Mutations of a helical minibinder against a Rhodobacterales SRPBCC family protein

The surface covered by the binder was a largely nonpolar helical stretch of the target, rich in leucine and alanine, with arginine and lysine side chains at its edges and on a neighboring strand and loop. The target was an SRPBCC family protein from Rhodobacterales, possibly one domain of it, and the binder had 68 residues. All structures and effects described here were computed, and none rests on a binding measurement.

Target sequence: MEISGSQDIEAPIDFVFDEITDFDGFTRQALRRGVEVARLDDLQGPVEGMAWKTAFDFRGKRRKMRIQLTQCSRPNFLSAQSRMPGMETEFDAELVALSRTRTRLAIRFELKPQSLAARLLVQSLKLARGNLKKRLGKRLANFVKQTEERYNSAI

Starting binder sequence: SEEEDIKKGLEVYLSFVKGVKKTKSKEKKKQLAELYIKFMLNVEKATNDEEFYEAYRAFFKGLRKIVS

A model of the two together, with the target as the first chain:
């Protein structure tokens, strides 16, 4: 199952890339929400091979997930893979400079169920596909607003 | 078969959604949500079709008690 979204951002591509690779910032947000996050490596900077272990509550159970940055090609592309029992997920983010101060961000999630329970979950998500795309679009719009605000404050 | 189990699992989900839409009671909606979560946890534990089918039957038994 694939879910995608795209947004244009009034900021330069290198600024936007720094925002989407601010993994320490994303970790702090996750910790505030009760998600456990720990690094699995000692690599510095946003580079391929960075990895995290996470734990969170979902549907009555503590879930554990490993996330790995599988590609990091500044300023245009990054990808990550996540693995949890019965489910594998891929995430891509692509940046295209539309101008010196405008960037297109396209994101893609792919859900790869491997267990019966994960296949049932994915089937239920397919029935709610429109709602999931709407939620993704809202989160993307919030990210765009925050990114533009930060850029405008930095210039 | 796994294909048949998938069809029954989808039936459970759709019946859960229908049950939530039909009830106005906040307490009954919570009971329905807990019932559906229990179904999914039982599916995760299931090692064969009989255990899956037991989870399926238990869901519909609980559904009838909540929405009757």
């Amino acid at each position: 199952m694939e879910i995608s979204g795209s947004q244009d951002i009034e900021a330069p591509i290198d600024f936007v890339f720094d925002e989407i690779t601010d993994f320490d910032g994303f970790t702090r947000q996750a910790l505030r929400r009760g998600v456990e996050v720990a690094r699995l490596d000692d690599l510095q900077g946003p580079v391929e091979g960075m990895a995290w272990k996470t734990a969170f509550d979902f549907r009555g159970k503590r879930r554990k997930m490993r996330i790995q940055l599988t590609q990091c090609s500044r300023p245009n592309f990054l990808s990550a893979q996540s693995r949890m029992p019965g489910m594998e997920t891929e995430f891509d983010a692509e940046l295209v400079a539309l101008s010196r101060t405008r960037t297109r961000l396209a994101i893609r999630f792919e859900l790869k169920p491997q267990s019966l329970a994960a296949r049932l979950l994915v089937q239920s998500l397919k029935l709610a596909r429109g709602n999931l795309k709407k939620r993704l679009g809202k989160r993307l719009a919030n990210f765009v607003k925050q990114t533009e605000e930060r850029y405008n404050s930095a210039i | 078969s796994e294909e048949e189990d998938i069809k029954k699992g989808l039936e459970v989900y759709l019946s859960f959604v229908k049950g939530v839409k039909k009830t106005k009671s906040k307490e009954k909606k919570k009971q329905l949500a807990e019932l559906y979560i229990k179904f999914m946890l039982n599916v995760e534990k299931a090692t064969n079709d009989e255990e899956f089918y037991e989870a399926y039957r238990a869901f519909f038994k609980g559904l009838r008690k909540i929405v009757s």

In the starting model, binder helix 1 laid Glu2, Asp5, Ile6 and Tyr13 along the target helix, from target Leu116 to Leu127. Helix 2 met the same region through Met40 and Val43 and reached target Lys61 and Arg63, while helix 3 contributed Phe52. Each mutant was made from, and compared with, the best design so far, called the current lead.

The first mutant was Ile6→Arg/Leu10→Lys/Tyr36→Lys. Ile6 had packed against target Arg119 and Leu120, Leu10 had grazed target Leu120 and Leu127, and Tyr36 had brushed target Arg59. Predicted affinity fell sharply, and no reliable binding mode emerged. Added positive charge probably suited neither the leucines nor the arginines of this surface, although the three effects could not be separated.

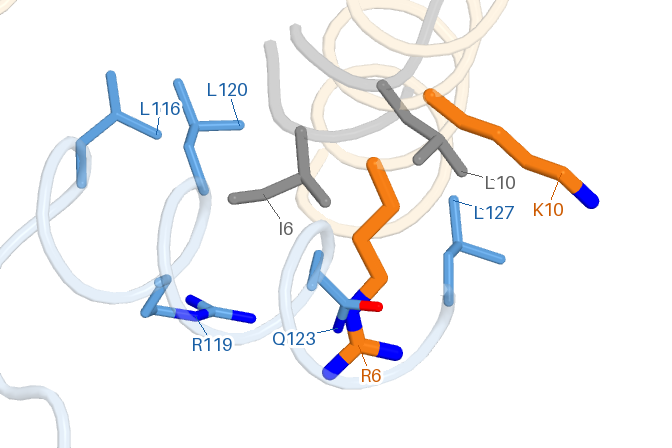
Ile6→Arg/Leu10→Lys laid onto the earlier pose near target Leu116, Arg119, Leu120, Gln123 and Leu127, with old side chains gray, new ones orange and target residues blue. The close-ups each come from a single predicted structure, whose polar contacts are dashed; the text follows the consensus of the predictions, so the two can differ.

Ile6→Val shortened the same helix 1 side chain that lay against target Arg119 and Leu120. The mutation was predicted to be deleterious, and the binder's placement became uncertain. Valine is also nonpolar and branched but has one carbon fewer, which suggested that the full reach of isoleucine mattered.

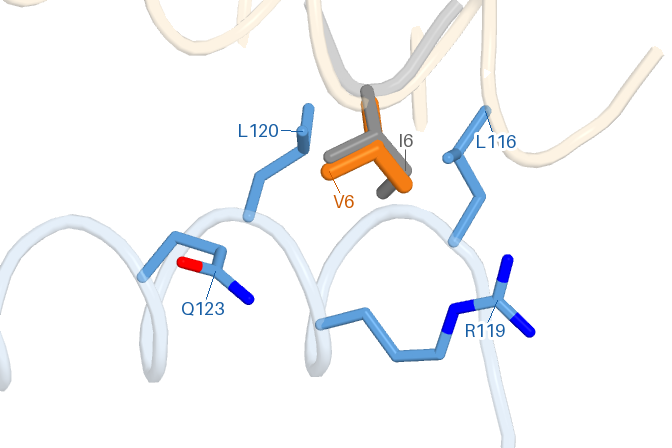
Ile6→Val beside target Leu116, Arg119, Leu120 and Gln123.

Lys61→Ala altered the binder's own Lys61, a helix 3 residue with no persistent target contact. Predicted affinity rose, and this mutant became the current lead. The alanine made no lasting contact either, so the interface did not explain the gain. Alanine's preference for helices, or one less positive charge near a basic target surface, may have helped.

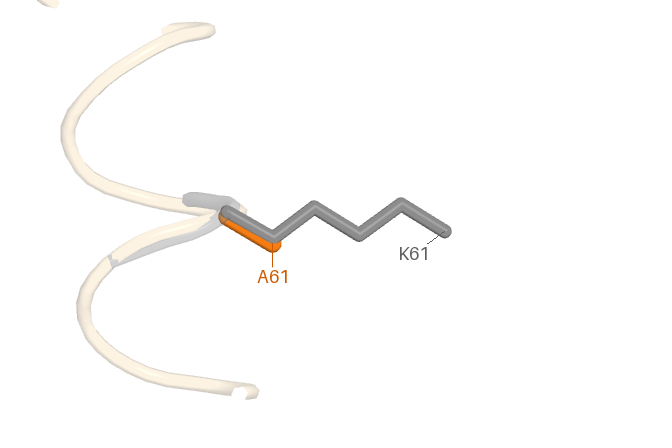
Binder Lys61→Ala, with no target residue close enough to be drawn.

Glu2→Tyr replaced a residue at the start of helix 1 that both lay against target Arg119 and formed a salt bridge with it. The change was predicted to be strongly deleterious, and the complex could not be modelled with confidence. An aromatic ring can stack on arginine but cannot supply the negative charge that the pairing probably required.

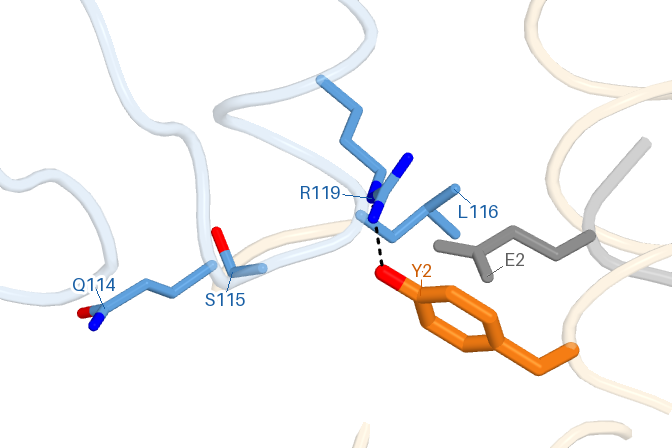
Glu2→Tyr near target Gln114, Ser115, Leu116 and Arg119.

In Asp5→Gly, the original helix 1 side chain had rested on target Leu116. A large fall in predicted affinity followed, with no dependable pose. Glycine leaves nothing to cover the leucine and tends to loosen helices, and either could have been responsible.

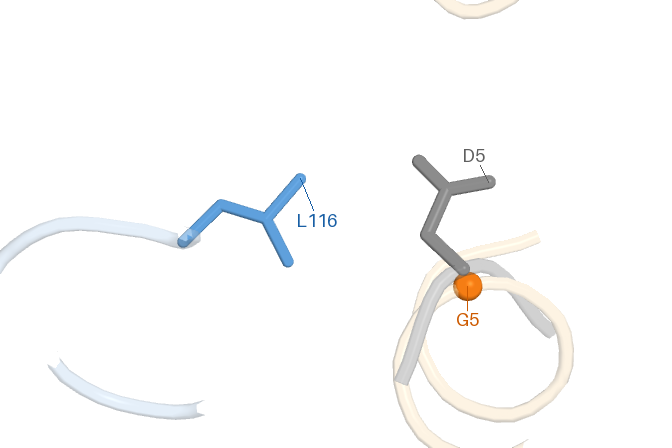
Asp5→Gly laid onto the earlier pose beside target Leu116.

Ile6→Val/Leu14→Tyr/Leu41→Gln changed residues that, in the current lead, touched target Leu120, Leu127 and Lys61, respectively. Predicted affinity dropped steeply, and the binder found no well-defined position. The valine had already been unfavorable alone, and added polarity at the other two sites may have weakened the packing further, but their shares were unknown.

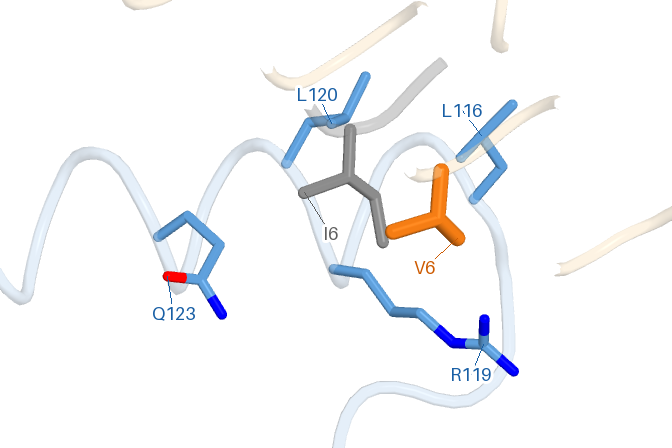
Ile6→Val from the triple mutant, with target Leu116, Arg119, Leu120 and Gln123.

Met40→Leu concerned a helix 2 residue that sat against target Ala117 in the current lead. Predicted affinity fell a long way, leaving no trustworthy model of the complex. Both side chains are nonpolar, so shape was the likelier cause: unbranched, flexible methionine may fit a space that the forked end of leucine cannot.

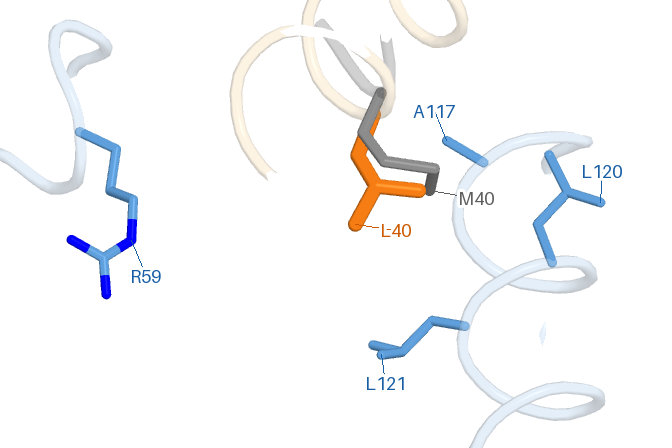
Met40→Leu among target Arg59, Ala117, Leu120 and Leu121.

Tyr36→Phe removed the hydroxyl from a helix 2 residue in marginal contact with target Arg59. This was predicted to be highly deleterious, and the docking was unresolved. So faint a contact did not account for the size of the loss, though the hydroxyl may have had a polar role at the rim or within the binder.

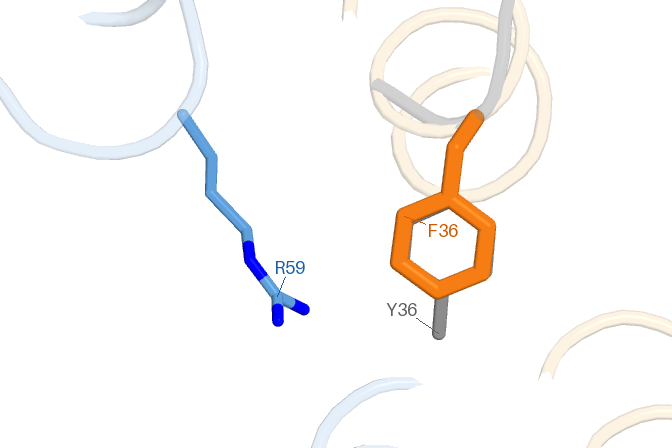
Tyr36→Phe laid onto the earlier pose near target Arg59.

Met40→Lys put a charged side chain in place of the methionine that met target Ala117. Predicted affinity fell heavily, with no credible arrangement of the two chains. Lysine is unbranched like methionine, but its charge would probably have been poorly hydrated among the target's alanine and leucines.

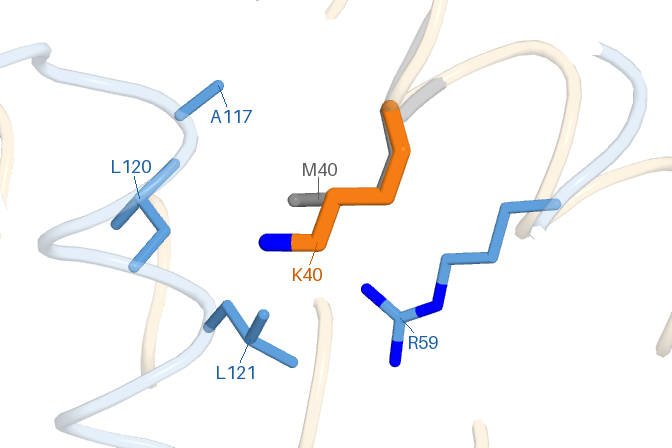
Met40→Lys laid onto the earlier pose, with target Arg59, Ala117, Leu120 and Leu121.

Ile6→Thr returned to the helix 1 residue resting on target Leu120. The mutation was predicted to be severely deleterious, and no binding mode could be assigned. Threonine is about as short as valine and is also polar, consistent with a need for both length and nonpolar surface here.

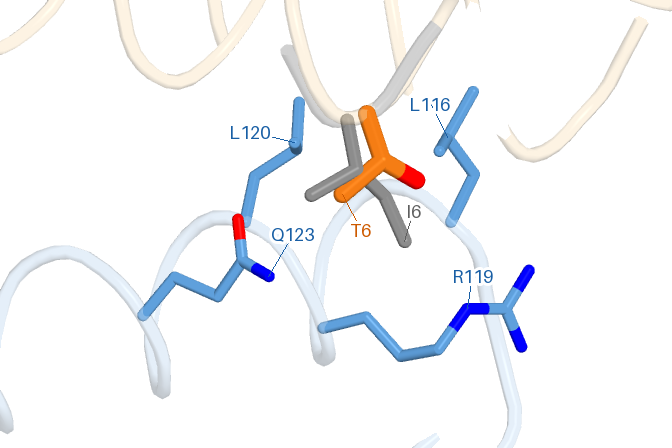
Ile6→Thr beside target Leu116, Arg119, Leu120 and Gln123.

Val43→Leu enlarged a helix 2 residue nestled against target Leu116, Ala117 and Leu120. There was a steep fall in predicted affinity, and the pose became unreliable. Valine apparently filled this spot already, so a longer side chain may have held the helices apart.

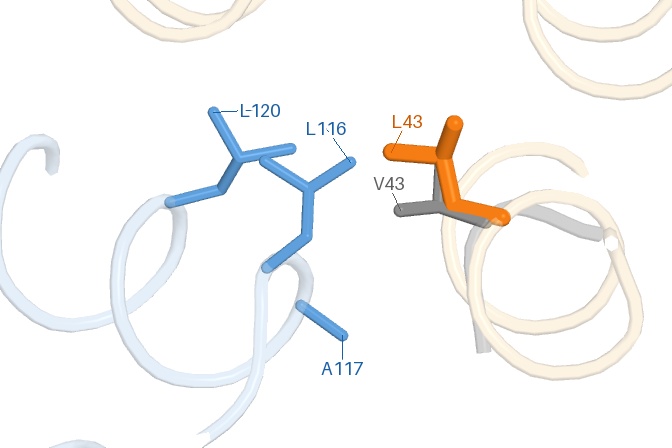
Val43→Leu laid onto the earlier pose against target Leu116, Ala117 and Leu120.

Glu2→Asp kept the charge of the residue paired with target Arg119 while removing one methylene. Predicted affinity fell greatly, and the model gave no firm placement. Together with the tyrosine mutant, this suggested that the site needed both a negative charge and the length to deliver it.

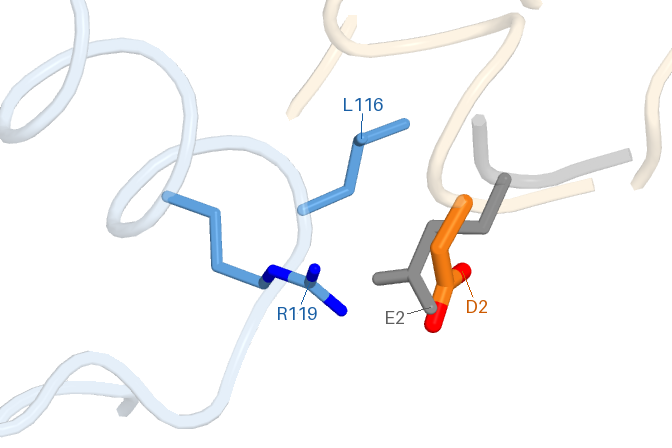
Glu2→Asp laid onto the earlier pose near target Leu116 and Arg119.

Gly9→Ser added a small side chain where helix 1 just skimmed target Leu120. It was predicted to be strongly deleterious, with no convincing complex. The helices may have approached too closely here to admit even serine, particularly with its hydroxyl facing a leucine.

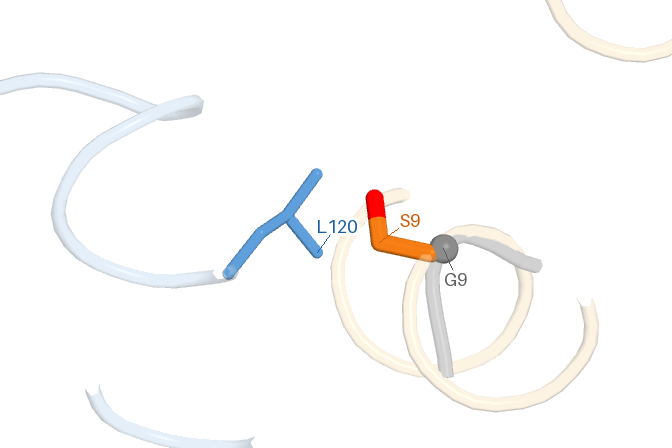
Gly9→Ser laid onto the earlier pose beside target Leu120.

Ala46→Val/Asn48→Ser/Glu51→Asp changed two positions in the loop after helix 2 and one in helix 3, none in steady contact with the target. The combination was predicted to be beneficial and was carried forward as the current lead. Val46 lightly touched target Leu116, while Ser48 and Asp51 remained out of regular contact. Binder Leu10, Phe39 and Met40 now packed against target Leu120, whereas Met40 left target Ala117 and Phe52 left target Leu116. A small reseating that covered Leu120 better could explain the gain, but no single mutation could be credited.

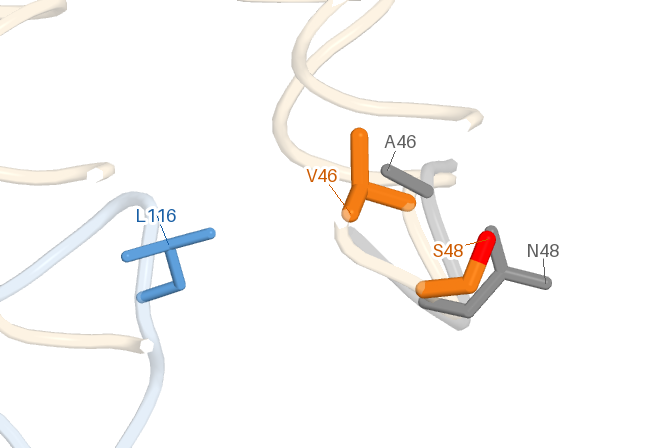
Ala46→Val/Asn48→Ser from the triple mutant, with target Leu116.

Leu14→Phe exchanged a helix 1 residue that lay on target Leu127. The substitution was predicted to be neutral, and the current lead kept its leucine. Phenylalanine met the same target residue, suggesting that this end of the interface had room for a ring but gained nothing from it.

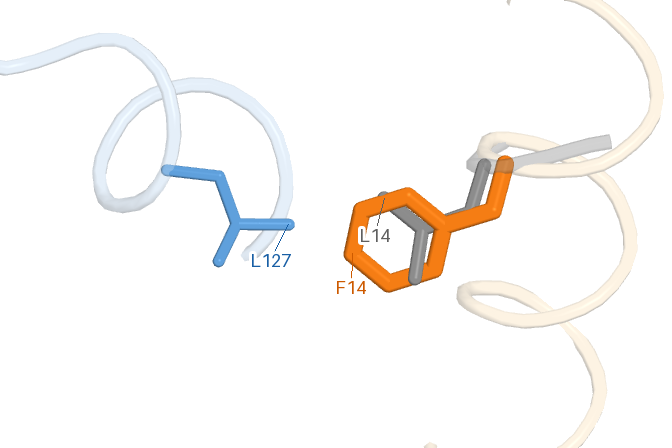
Leu14→Phe beside target Leu127.

In Gly9→Tyr/Ile37→Gln/Met40→Phe, the glycine had been just within reach of target Leu120, Ile37 had packed against target Arg59, and Met40 against Leu120. Predicted affinity fell sharply, and no pose was well supported. Rings at two positions that had not tolerated smaller substitutes probably crowded the interface, though the mutations were not tested separately.

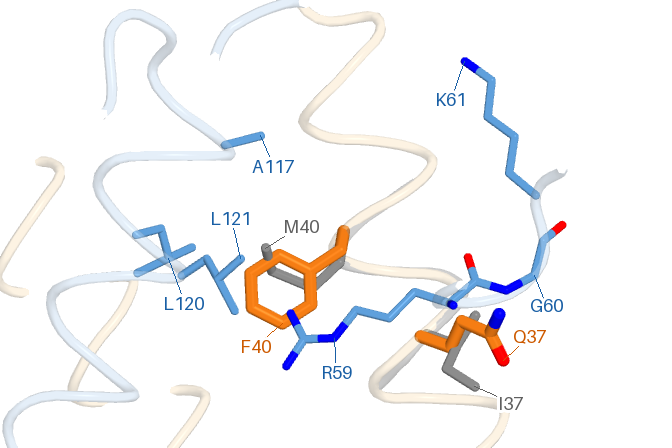
Met40→Phe/Ile37→Gln laid onto the earlier pose, with target Arg59, Gly60, Lys61, Ala117, Leu120 and Leu121.

Leu10→Tyr replaced a helix 1 residue that by now contacted target Leu120 and Gln123. The predicted effect was strongly deleterious. The tyrosine lay on target Leu127 instead, and binder Leu14 lost its contact there. Binder Phe39 also parted from target Leu120 and binder Glu44 from target Ala117, although Phe52 regained target Leu116. The ring seemed too large for the leucine's place and probably disturbed the surrounding packing.

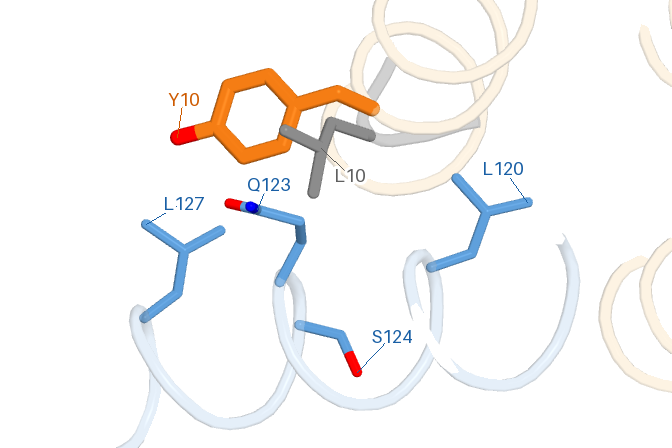
Leu10→Tyr among target Leu120, Gln123, Ser124 and Leu127.

Asp5→Leu swapped the acidic residue resting on target Leu116 for a nonpolar one. Predicted affinity rose, and the mutant became the current lead. Leu5 kept the same partner, probably offering it a better hydrophobic match than a carboxylate had. Leucine also favors helices, and both explanations agreed with the loss seen for glycine.

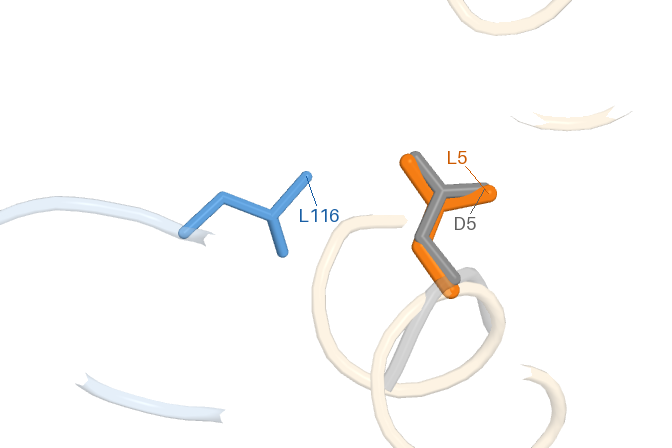
Asp5→Leu beside target Leu116.

The best design overall thus carried Asp5→Leu/Ala46→Val/Asn48→Ser/Glu51→Asp/Lys61→Ala. Its interface was modelled with confidence, and its predicted affinity was far above that of the starting design.

Final binder sequence: SEEELIKKGLEVYLSFVKGVKKTKSKEKKKQLAELYIKFMLNVEKVTSDEDFYEAYRAFFAGLRKIVS

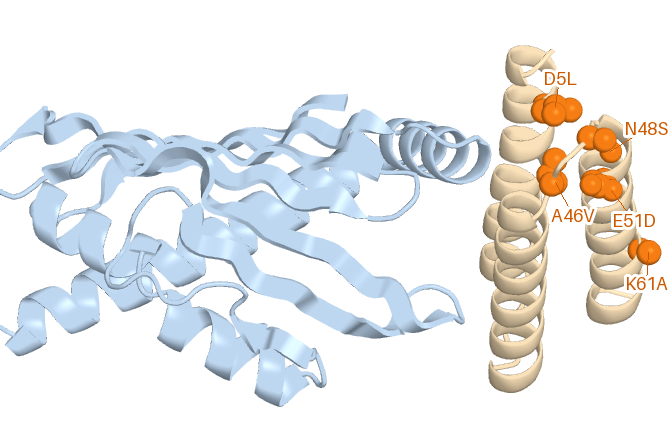
The final complex, with the target pale blue, the binder pale orange and side chains that differ from the start as orange spheres.

The predictions favored closely fitted nonpolar side chains over target Leu116, Ala117 and Leu120: leucine at binder position 5, isoleucine at 6, flexible methionine at 40 and compact valine at 43, with glycine leaving room at 9. Farther along the target helix, they favored binder Leu10 against target Gln123 and either leucine or phenylalanine at 14 against target Leu127. Binder Tyr13, never varied, covered target Ser124 and Leu127.

At the basic rim, the predictions favored a full-length glutamate at binder position 2 for target Arg119, and tyrosine over phenylalanine at 36. Binder Glu44 formed salt bridges with target Lys61 and Arg63, and binder Ile37 and Leu41 lay on target Arg59 and Lys61, though none of these was tested alone. Away from the main contacts, alanine at binder position 61 and the combined changes at 46, 48 and 51 were preferred. The changes to avoid, by these predictions, were charge or polarity in the nonpolar center, added bulk at binder positions 9, 10 and 43, branching at 40, and shorter side chains at 2, 5 and 6.